# Computed Replacements in a Minibinder Against a WYL Domain-Containing Protein

The target was a WYL domain-containing protein from Cyanophyceae; the sequence used may be one domain of it. The binder was an 85-residue minibinder. Structures and outcomes alike were computed, not measured: each effect on binding was judged from a predicted complex and the scores of its interface.

Target sequence: MQEAAITEINQPWAKDLARVAVTFKLYGRLAFGYTVKPDDDFVGELEGESRQVIRKIFNTFWFLRDLARYWEQCEVIEPKSVRDRALEKITQLAQRYHLDLQ

Starting design: SRRNRRNLLRTLEEALRELREMIKRLKRRGFYDLVKFFRSFEVKHEEFAKELEADDDDVDDEDVEELLSQLKQLLRVGKKALRRS

A model of the two together, with the target as the first chain:
């Protein structure tokens, strides 16, 4: 009986959500103290000062806004589409501060 | 452009109204897990719409278009769930 209730949580509607597997790296304090999150598919071992994470994201806009709190301690690796959006936001920030990014 | 931003804002507001109606329909049919999921996004998108009205420079039209795509996807999921009941 209890198994049936747990099965209902995995409803077919979840398959209709277009999720993107995002690979990103955390550095420093964020890497050292990282705890597994519900949507993490993979949490890598600490390598030096960094840790790689793969997470399935339904809404990449909100993911990037969360990451923006820590731009200097995070890097989006893939997919290219999400990485490119992160780079665009960082470039806009650098331009606001009149920084030359070559 | 300001005209494009206004059109996107109007479309976003329309999509949010549709989402609220979908939530009511799902709730009446007992889809409580879906309702909880949709409400979490409803709150975030309403706050974002207020940021757009404040002309926040941190948000561009591509961000709004992505959020609209997300809302439309949620509406499609809700409609599909209602058909399968």

In the starting model, the target's site combined an aromatic surface (W13, F58, F61, W62) with a basic one (R65, R85, K89, R96). Binder helices 2 and 3 covered the aromatic residues, and acidic residues in and around the loop between them faced the basic ones. The starting design was the first parent sequence. Each candidate carried two replacements.

## 1. Candidate E62A and Q70L

Both positions lay on helix 3. E62 paired with target R85 but sat close to E88, a like charge. Q70 packed against F58 and N59, and its side chain hydrogen-bonded to the backbone of F58. Of the two, the parent sequence and the E62A/Q70L variant, the better predicted binder was the variant, which became the new parent sequence. A62 made only slight contact with R85, and L70 rested on N59. Binder E66 gained a salt bridge with R85. Relief of the repulsion near E88 may have helped, but the replacements were not separated.

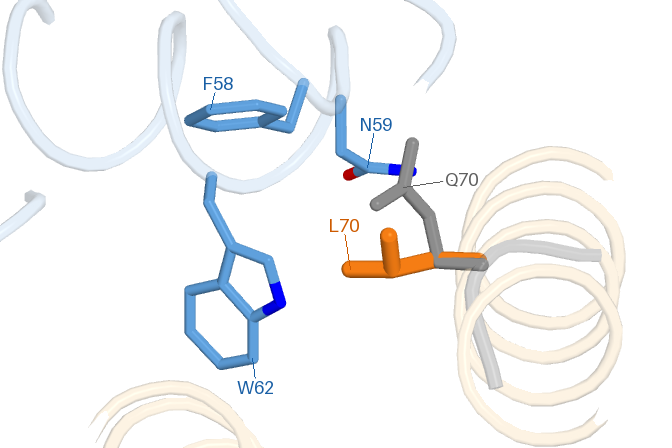
Close-up of Q70L, with the old side chain in gray, the new one in orange and target residues F58, N59 and W62 in blue. Dashes in these pictures mark polar contacts in a single prediction; the text goes by what most predictions agree on, which may be fewer bonds.

## 2. Candidate L34Q and K44G

On helix 2, L34 packed against target W13 and K44 against W62. What was modeled here was L34Q with K44G, and the pair appeared to impair predicted binding; the parent sequence was kept. Q34 stayed on W13, whereas G44 made only slight contact with M1 and W62. E66 also lost its salt bridge with R85. Glycine has no side chain to cover W62, a likely contributor, though L34Q was present too.

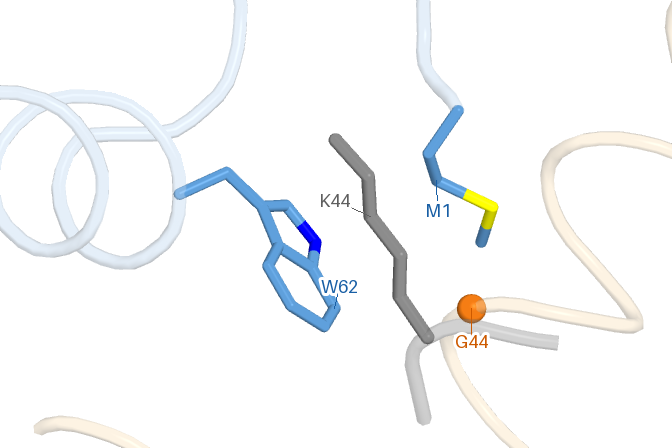
Close-up of K44G with target residues M1 and W62.

## 3. Candidate K36M and F37S

K36, on helix 2, had no steady contact with the target. Its neighbor F37 packed against W13, L17 and F58. With K36M and F37S introduced, predicted binding weakened greatly, and the parent sequence was retained. The model gave no reliable placement of the binder, so new contacts could not be read. Serine is small and polar, and the loss of an aromatic side chain at position 37 probably mattered, but K36M was not tested apart from it.

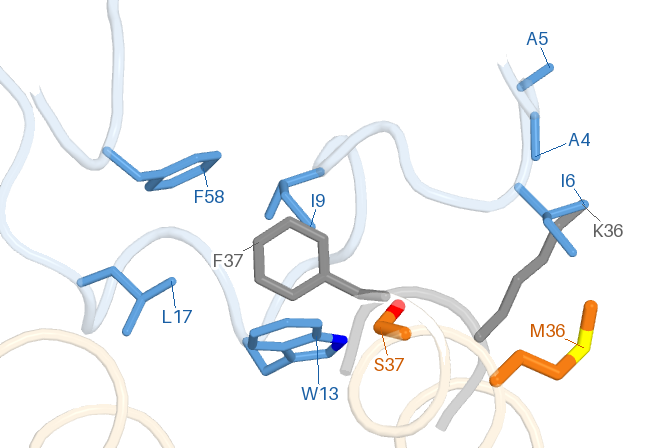
Close-up of F37S and K36M with target residues A4, A5, I6, I9, W13, L17 and F58.

## 4. Candidate L34Q and E51M

Both residues belonged to helix 2: L34 packed against target W13, and E51 formed a salt bridge with R65. Computed L34Q/E51M versus the parent sequence came out positive for predicted binding, and both replacements were carried forward. Q34 still covered W13. M51 packed against F61, W62 and R65, while binder D58 gained a salt bridge with R65. Methionine's nonpolar side chain plausibly suited the aromatic pair, although the gain could not be assigned to E51M alone.

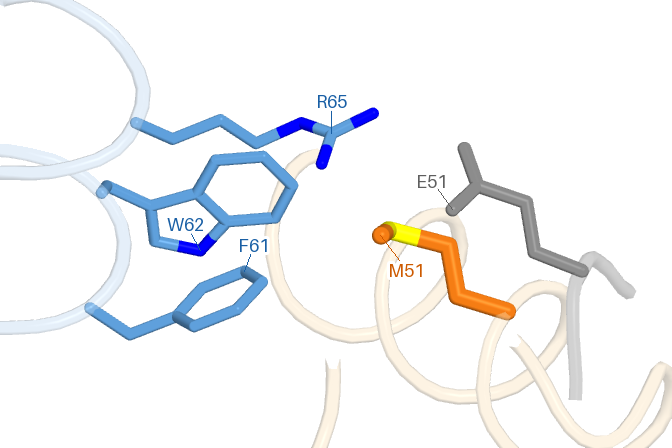
Close-up of E51M with target residues F61, W62 and R65.

## 5. Candidate F37W and L74M

F37, on helix 2, packed against target W13, A14 and L17; L74, on helix 3, also packed against L17. The F37W/L74M variant was annotated as strongly affinity-lowering by prediction, and the parent sequence stayed in place. W37 kept all three contacts and added F58, and M74 remained on L17. Binder E47 lost its packing on W62. The contacts at the replaced positions did not explain so large a drop.

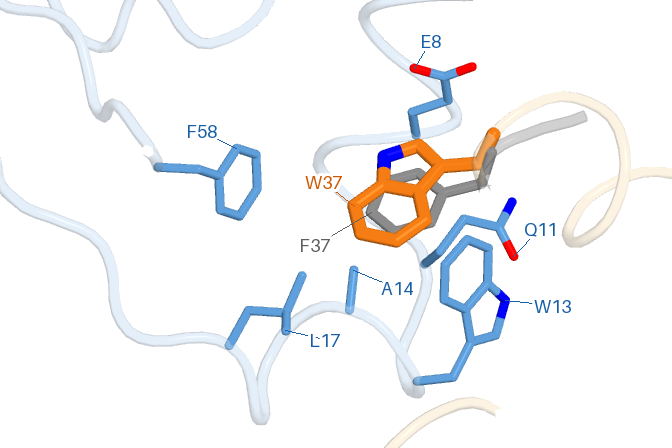
Close-up of F37W with target residues E8, Q11, W13, A14, L17 and F58.

## 6. Candidate R20E and D58S

R20, on helix 1, had no steady target contact. D58, in the loop, formed salt bridges with target R65 and R96, and its backbone hydrogen-bonded to K89. Of the two, the parent sequence was the better predicted binder and was kept over the R20E/D58S variant. S58 preserved the backbone bond but neither salt bridge, although binder D57 picked up R96. Serine carries no charge to pair with arginine, which probably contributed.

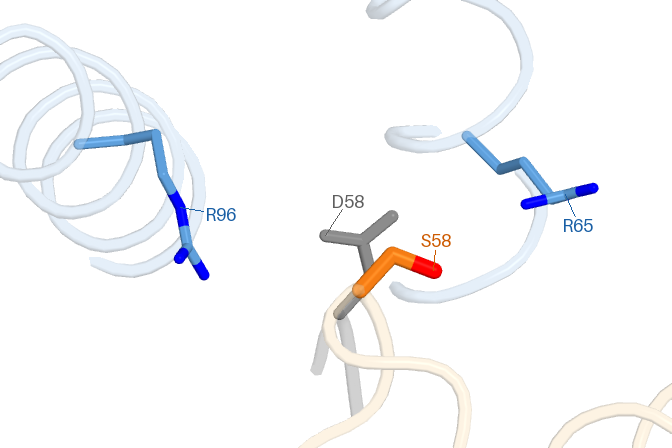
Close-up of D58S with target residues R65 and R96.

## 7. Candidate F48I and L74S

F48, on helix 2, packed against target F61, and L74, on helix 3, against L17. What was modeled here was F48I with L74S, which appeared to impair predicted binding severely; the parent sequence was unchanged. I48 still packed against F61 and also reached W62. S74 made only slight contact with L17 and A18, and E66 lost a side-chain hydrogen bond to the backbone of T60. The small, polar serine was a poor substitute for leucine beside L17, a likely part of the loss.

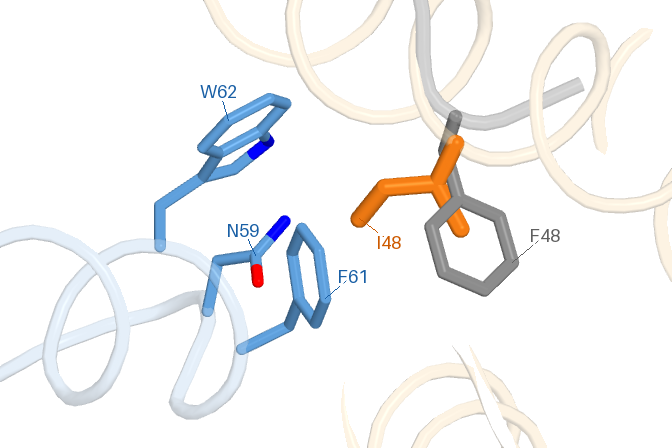
Close-up of F48I with target residues N59, F61 and W62.

## 8. Candidate F37W and V59I

F37 again covered target W13, A14 and L17, and V59, in the loop, packed against F61. With F37W and V59I introduced, predicted binding stayed about the same, so the parent sequence was not replaced. W37 and I59 kept the contacts of the residues they displaced. Each exchange preserved side-chain character, aromatic for aromatic and aliphatic for aliphatic, which fits the flat result. It also suggested that F37W alone was not the cause of the large loss seen alongside L74M.

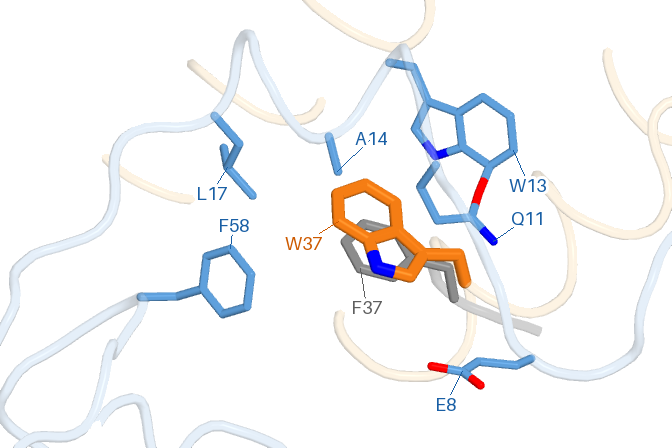
Close-up of F37W, here modeled together with V59I, with target residues E8, Q11, W13, A14, L17 and F58.

## 9. Candidate L52V and A62V

L52, on helix 2, had no steady target contact, and A62, on helix 3, made only slight contact with R85. Computed L52V/A62V versus the parent sequence was positive for predicted binding, and the pair entered the new parent sequence. V62 packed against R85; V52 still touched nothing steadily. The larger valine side chain at position 62 may account for the gain, but an effect of L52V could not be excluded.

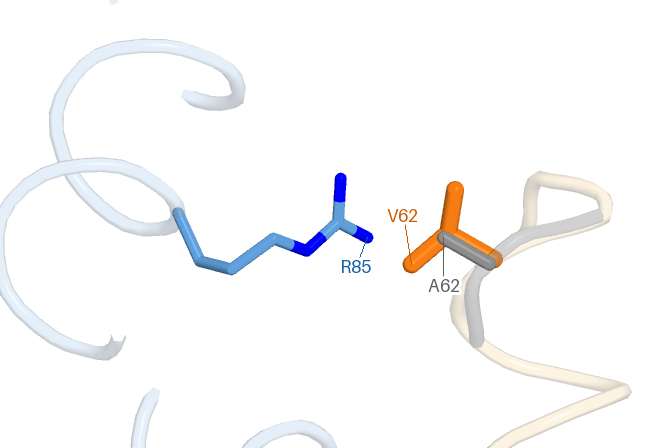
Close-up of A62V with target residue R85.

## 10. Candidate Q34N and D60N

Q34, on helix 2, packed against target W13. D60, in the loop, formed a salt bridge with R85. The Q34N/D60N variant was annotated as strongly affinity-lowering by prediction, and the parent sequence was retained. N34 kept its packing and added a hydrogen bond to W13, but N60 made only slight contact with E88, K89 and Q92. E66 shifted to R85 and lost its contacts with N59 and T60. Asparagine's lack of charge at position 60 was a likely factor.

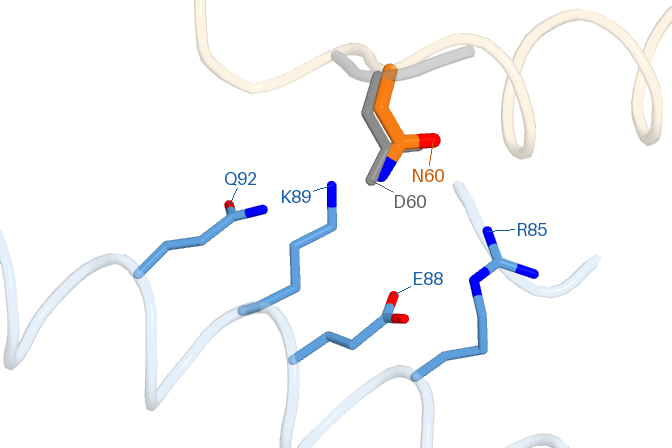
Close-up of D60N with target residues R85, E88, K89 and Q92.

## 11. Candidate K36R and F37W

K36 had no steady target contact, and F37 packed against W13, A14 and L17. Of the two, the parent sequence and the K36R/F37W variant, neither was the better predicted binder, and the parent sequence remained. R36 kept its positive charge and still lacked a steady contact. W37 held the three earlier contacts and added Q11, while binder F38 lost W13. The aromatic character retained at position 37 probably explains the tolerance.

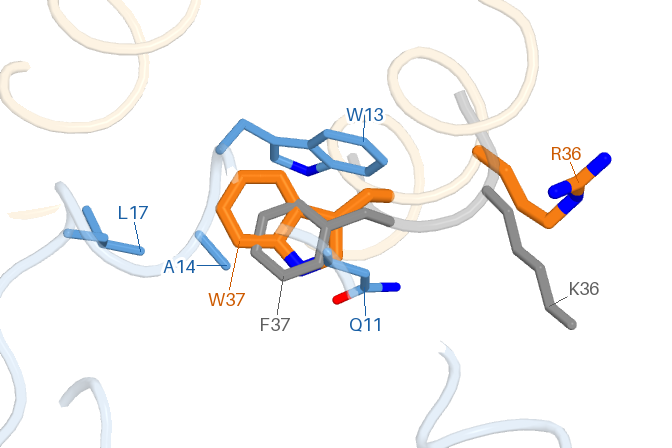
Close-up of F37W and K36R with target residues Q11, W13, A14 and L17.

## 12. Candidate Q34V and D63A

Q34 packed against target W13. D63, on helix 3, packed against F61 and formed salt bridges with R85 and K89. What was modeled here was Q34V with D63A, and it appeared to impair predicted binding severely; the parent sequence was kept. V34 stayed on W13 and A63 on F61, but both salt bridges disappeared. Removal of the negative charge facing two basic residues was the likelier cause, although Q34V was not isolated.

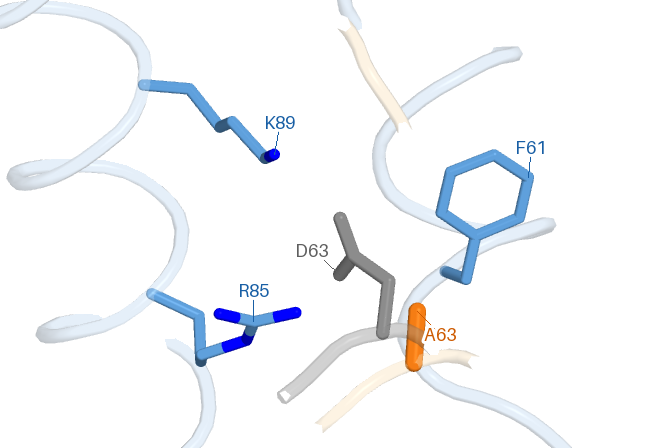
Close-up of D63A with target residues F61, R85 and K89.

## 13. Candidate F48L and D60N

F48 packed against target F61, and D60 paired with R85. With F48L and D60N introduced, predicted binding weakened greatly, and the parent sequence stood. L48 made only slight contact with F61, and N60 only slight contact with K89. V62 also lost its packing on R85. The replacements removed an aromatic side chain and a negative charge; either loss, or both, may have contributed.

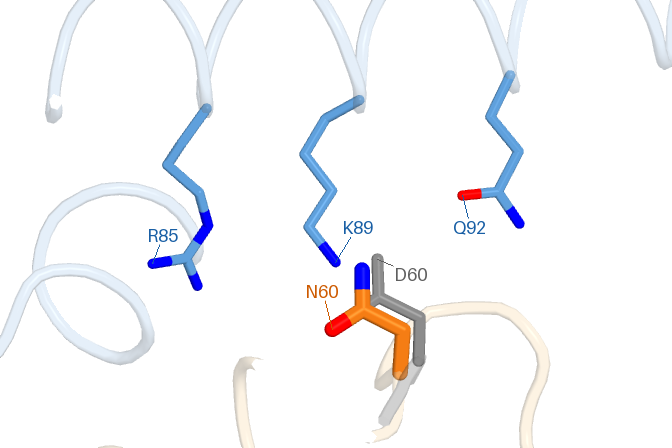
Close-up of D60N, here modeled together with F48L, with target residues R85, K89 and Q92.

## 14. Candidate Q34L and F41I

Both residues lay on helix 2: Q34 packed against target W13, and F41 against L17 and F58. Computed Q34L/F41I versus the parent sequence was strongly negative for predicted binding, and neither replacement was adopted. L34 remained on W13, but I41 had no steady target contact. F37 shifted to reach I9 and F58. Loss of the larger aromatic side chain at position 41 plausibly contributed.

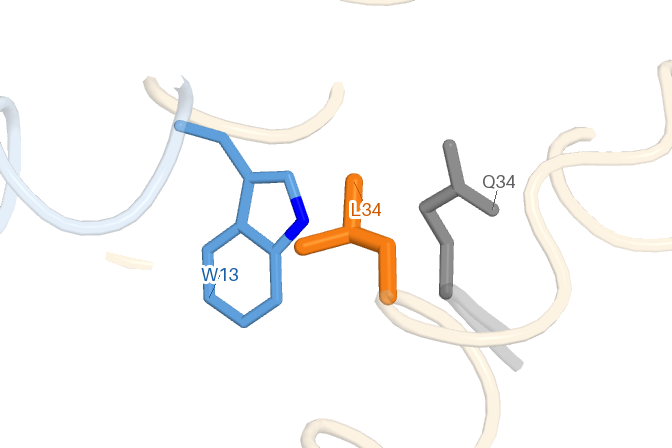
Close-up of Q34L with target residue W13.

## 15. Candidate D60S and L67Q

D60 formed a salt bridge with target R85, and L67, on helix 3, packed against N59 and F61. The D60S/L67Q variant was annotated as affinity-lowering by prediction, and the parent sequence was retained. S60 made only slight contact with R85 and K89. Q67 exchanged its packing for a hydrogen bond to N59, and E66 lost its bonds to T60. The uncharged serine and the polar glutamine both fitted their surroundings less well, a plausible joint cause.

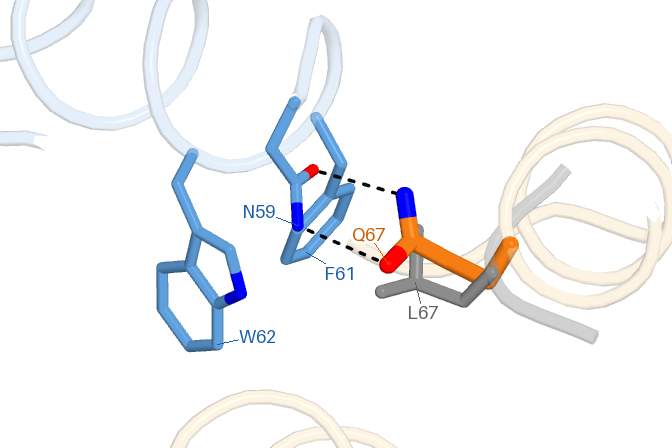
Close-up of L67Q with target residues N59, F61 and W62.

## 16. Candidate Q34I and R76Y

Q34 packed against target W13, while R76, on helix 3, had no steady contact. Of the two, the parent sequence was the better predicted binder and was kept over the Q34I/R76Y variant. I34 still covered W13, and Y76 gained packing on D16. Elsewhere, F38 lost W13 and L70 lost N59. The contacts at the replaced positions did not explain the decline.

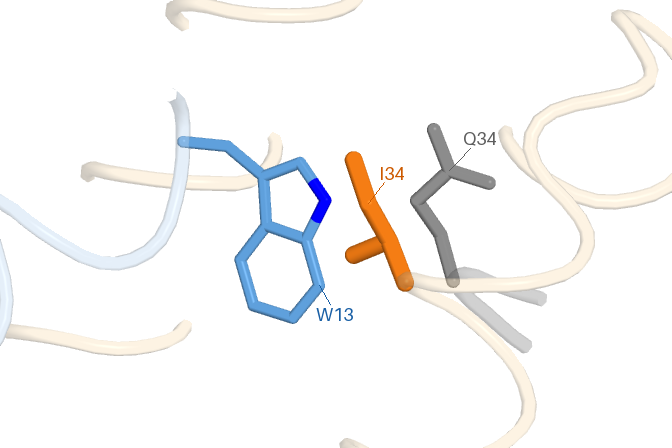
Close-up of Q34I with target residue W13.

## 17. Candidate E47I and D60S

E47, on helix 2, packed against target W62, and D60 paired with R85. What was modeled here was E47I with D60S, and it appeared to impair predicted binding severely; the parent sequence was unchanged. I47 kept its place on W62, but S60 had no steady contact, and V62 came away from R85. The missing negative charge at position 60 was again a likely contributor, with E47I not excluded.

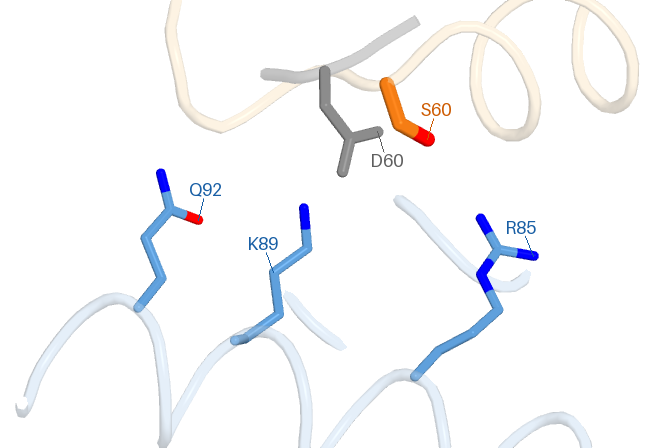
Close-up of D60S with target residues R85, K89 and Q92.

## 18. Candidate D60H and D63Y

D60 formed a salt bridge with target R85; D63 paired with R85 and K89 and packed against F61. With D60H and D63Y introduced, predicted binding weakened greatly, and the parent sequence was kept. H60 and Y63 both packed against R85 and hydrogen-bonded to it, and Y63 also touched T60 and F61. The binder's pose shifted, however, and M51 lost R65. New contacts evidently did not compensate, perhaps because two negative charges had gone from a basic surface.

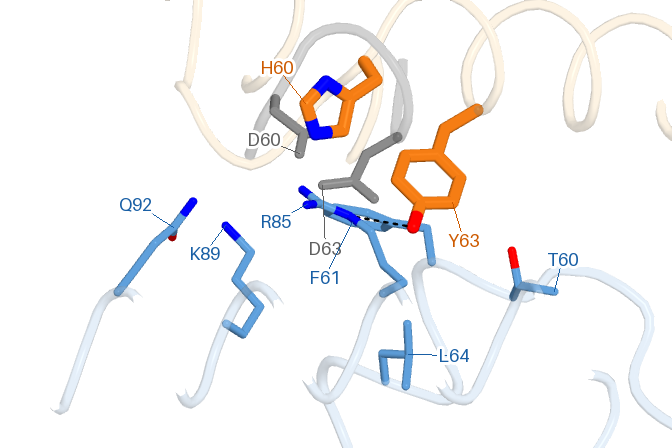
Close-up of D63Y and D60H with target residues T60, F61, L64, R85, K89 and Q92.

## 19. Candidate D60H and L70I

D60 paired with target R85, and L70 packed against F58 and N59. Computed D60H/L70I versus the parent sequence was strongly negative for predicted binding, and the parent sequence was retained. I70 kept both contacts, whereas H60 made only slight contact with K89 and Q92, and D63 lost its salt bridge with K89. The lost acidic side chain at position 60 was the likelier cause, though L70I was not tested alone.

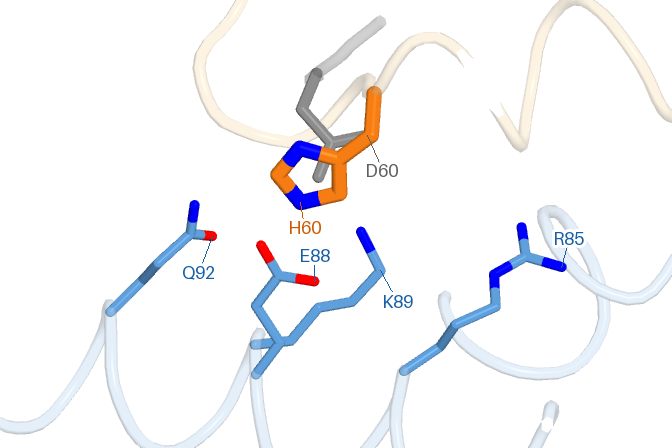
Close-up of D60H, here modeled together with L70I, with target residues R85, E88, K89 and Q92.

## Final design

The best design overall was the parent sequence established by L52V and A62V. It differed from the starting design by L34Q, E51M, L52V, E62V and Q70L, and its predicted binding was far better.

Final design: SRRNRRNLLRTLEEALRELREMIKRLKRRGFYDQVKFFRSFEVKHEEFAKMVEADDDDVDDVDVEELLSLLKQLLRVGKKALRRS

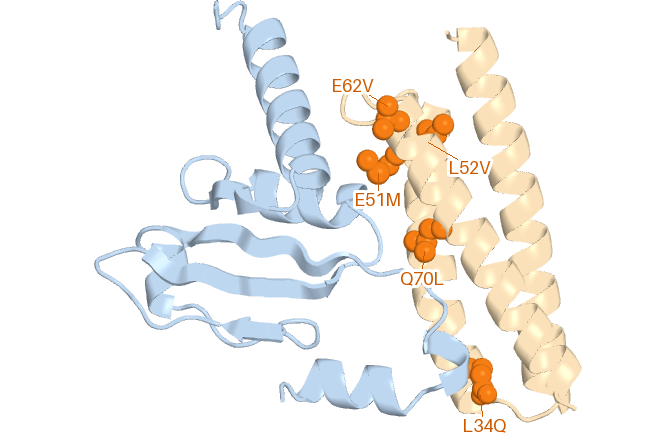
The whole final complex, with the target in pale blue, the binder in pale orange and the side chains that differ from the start as orange spheres.

## What this target wants from a binder

The predictions favored an aromatic face on helix 2. Position 37, over W13, A14 and L17, accepted phenylalanine or tryptophan, while serine accompanied a large loss. Phenylalanine was favored at 41 and 48; the aliphatic replacements tried there all fell in much weaker pairs. M51 suited F61 and W62 within an improved pair.

Acidic side chains were favored opposite the basic surface: D58 near R65 and R96, D60 near R85, and D63 near R85 and K89. Asparagine, serine and histidine at 60 all accompanied losses, as did alanine and tyrosine at 63. Every one of these came with a second replacement, so the consistency is suggestive, not proof.

On helix 3, leucine was favored at 67, 70 and 74, and valine at 62, where the original glutamate had sat near E88. Position 34 is less certain: glutamine was retained, and every later alternative lost, yet all of them still covered W13.

The computed results therefore advise against removing aromatic side chains from helix 2, neutralizing the loop's acidic residues, or placing small polar side chains beside L17. They also caution that a new contact, even a hydrogen bond, need not repay a lost charge pair.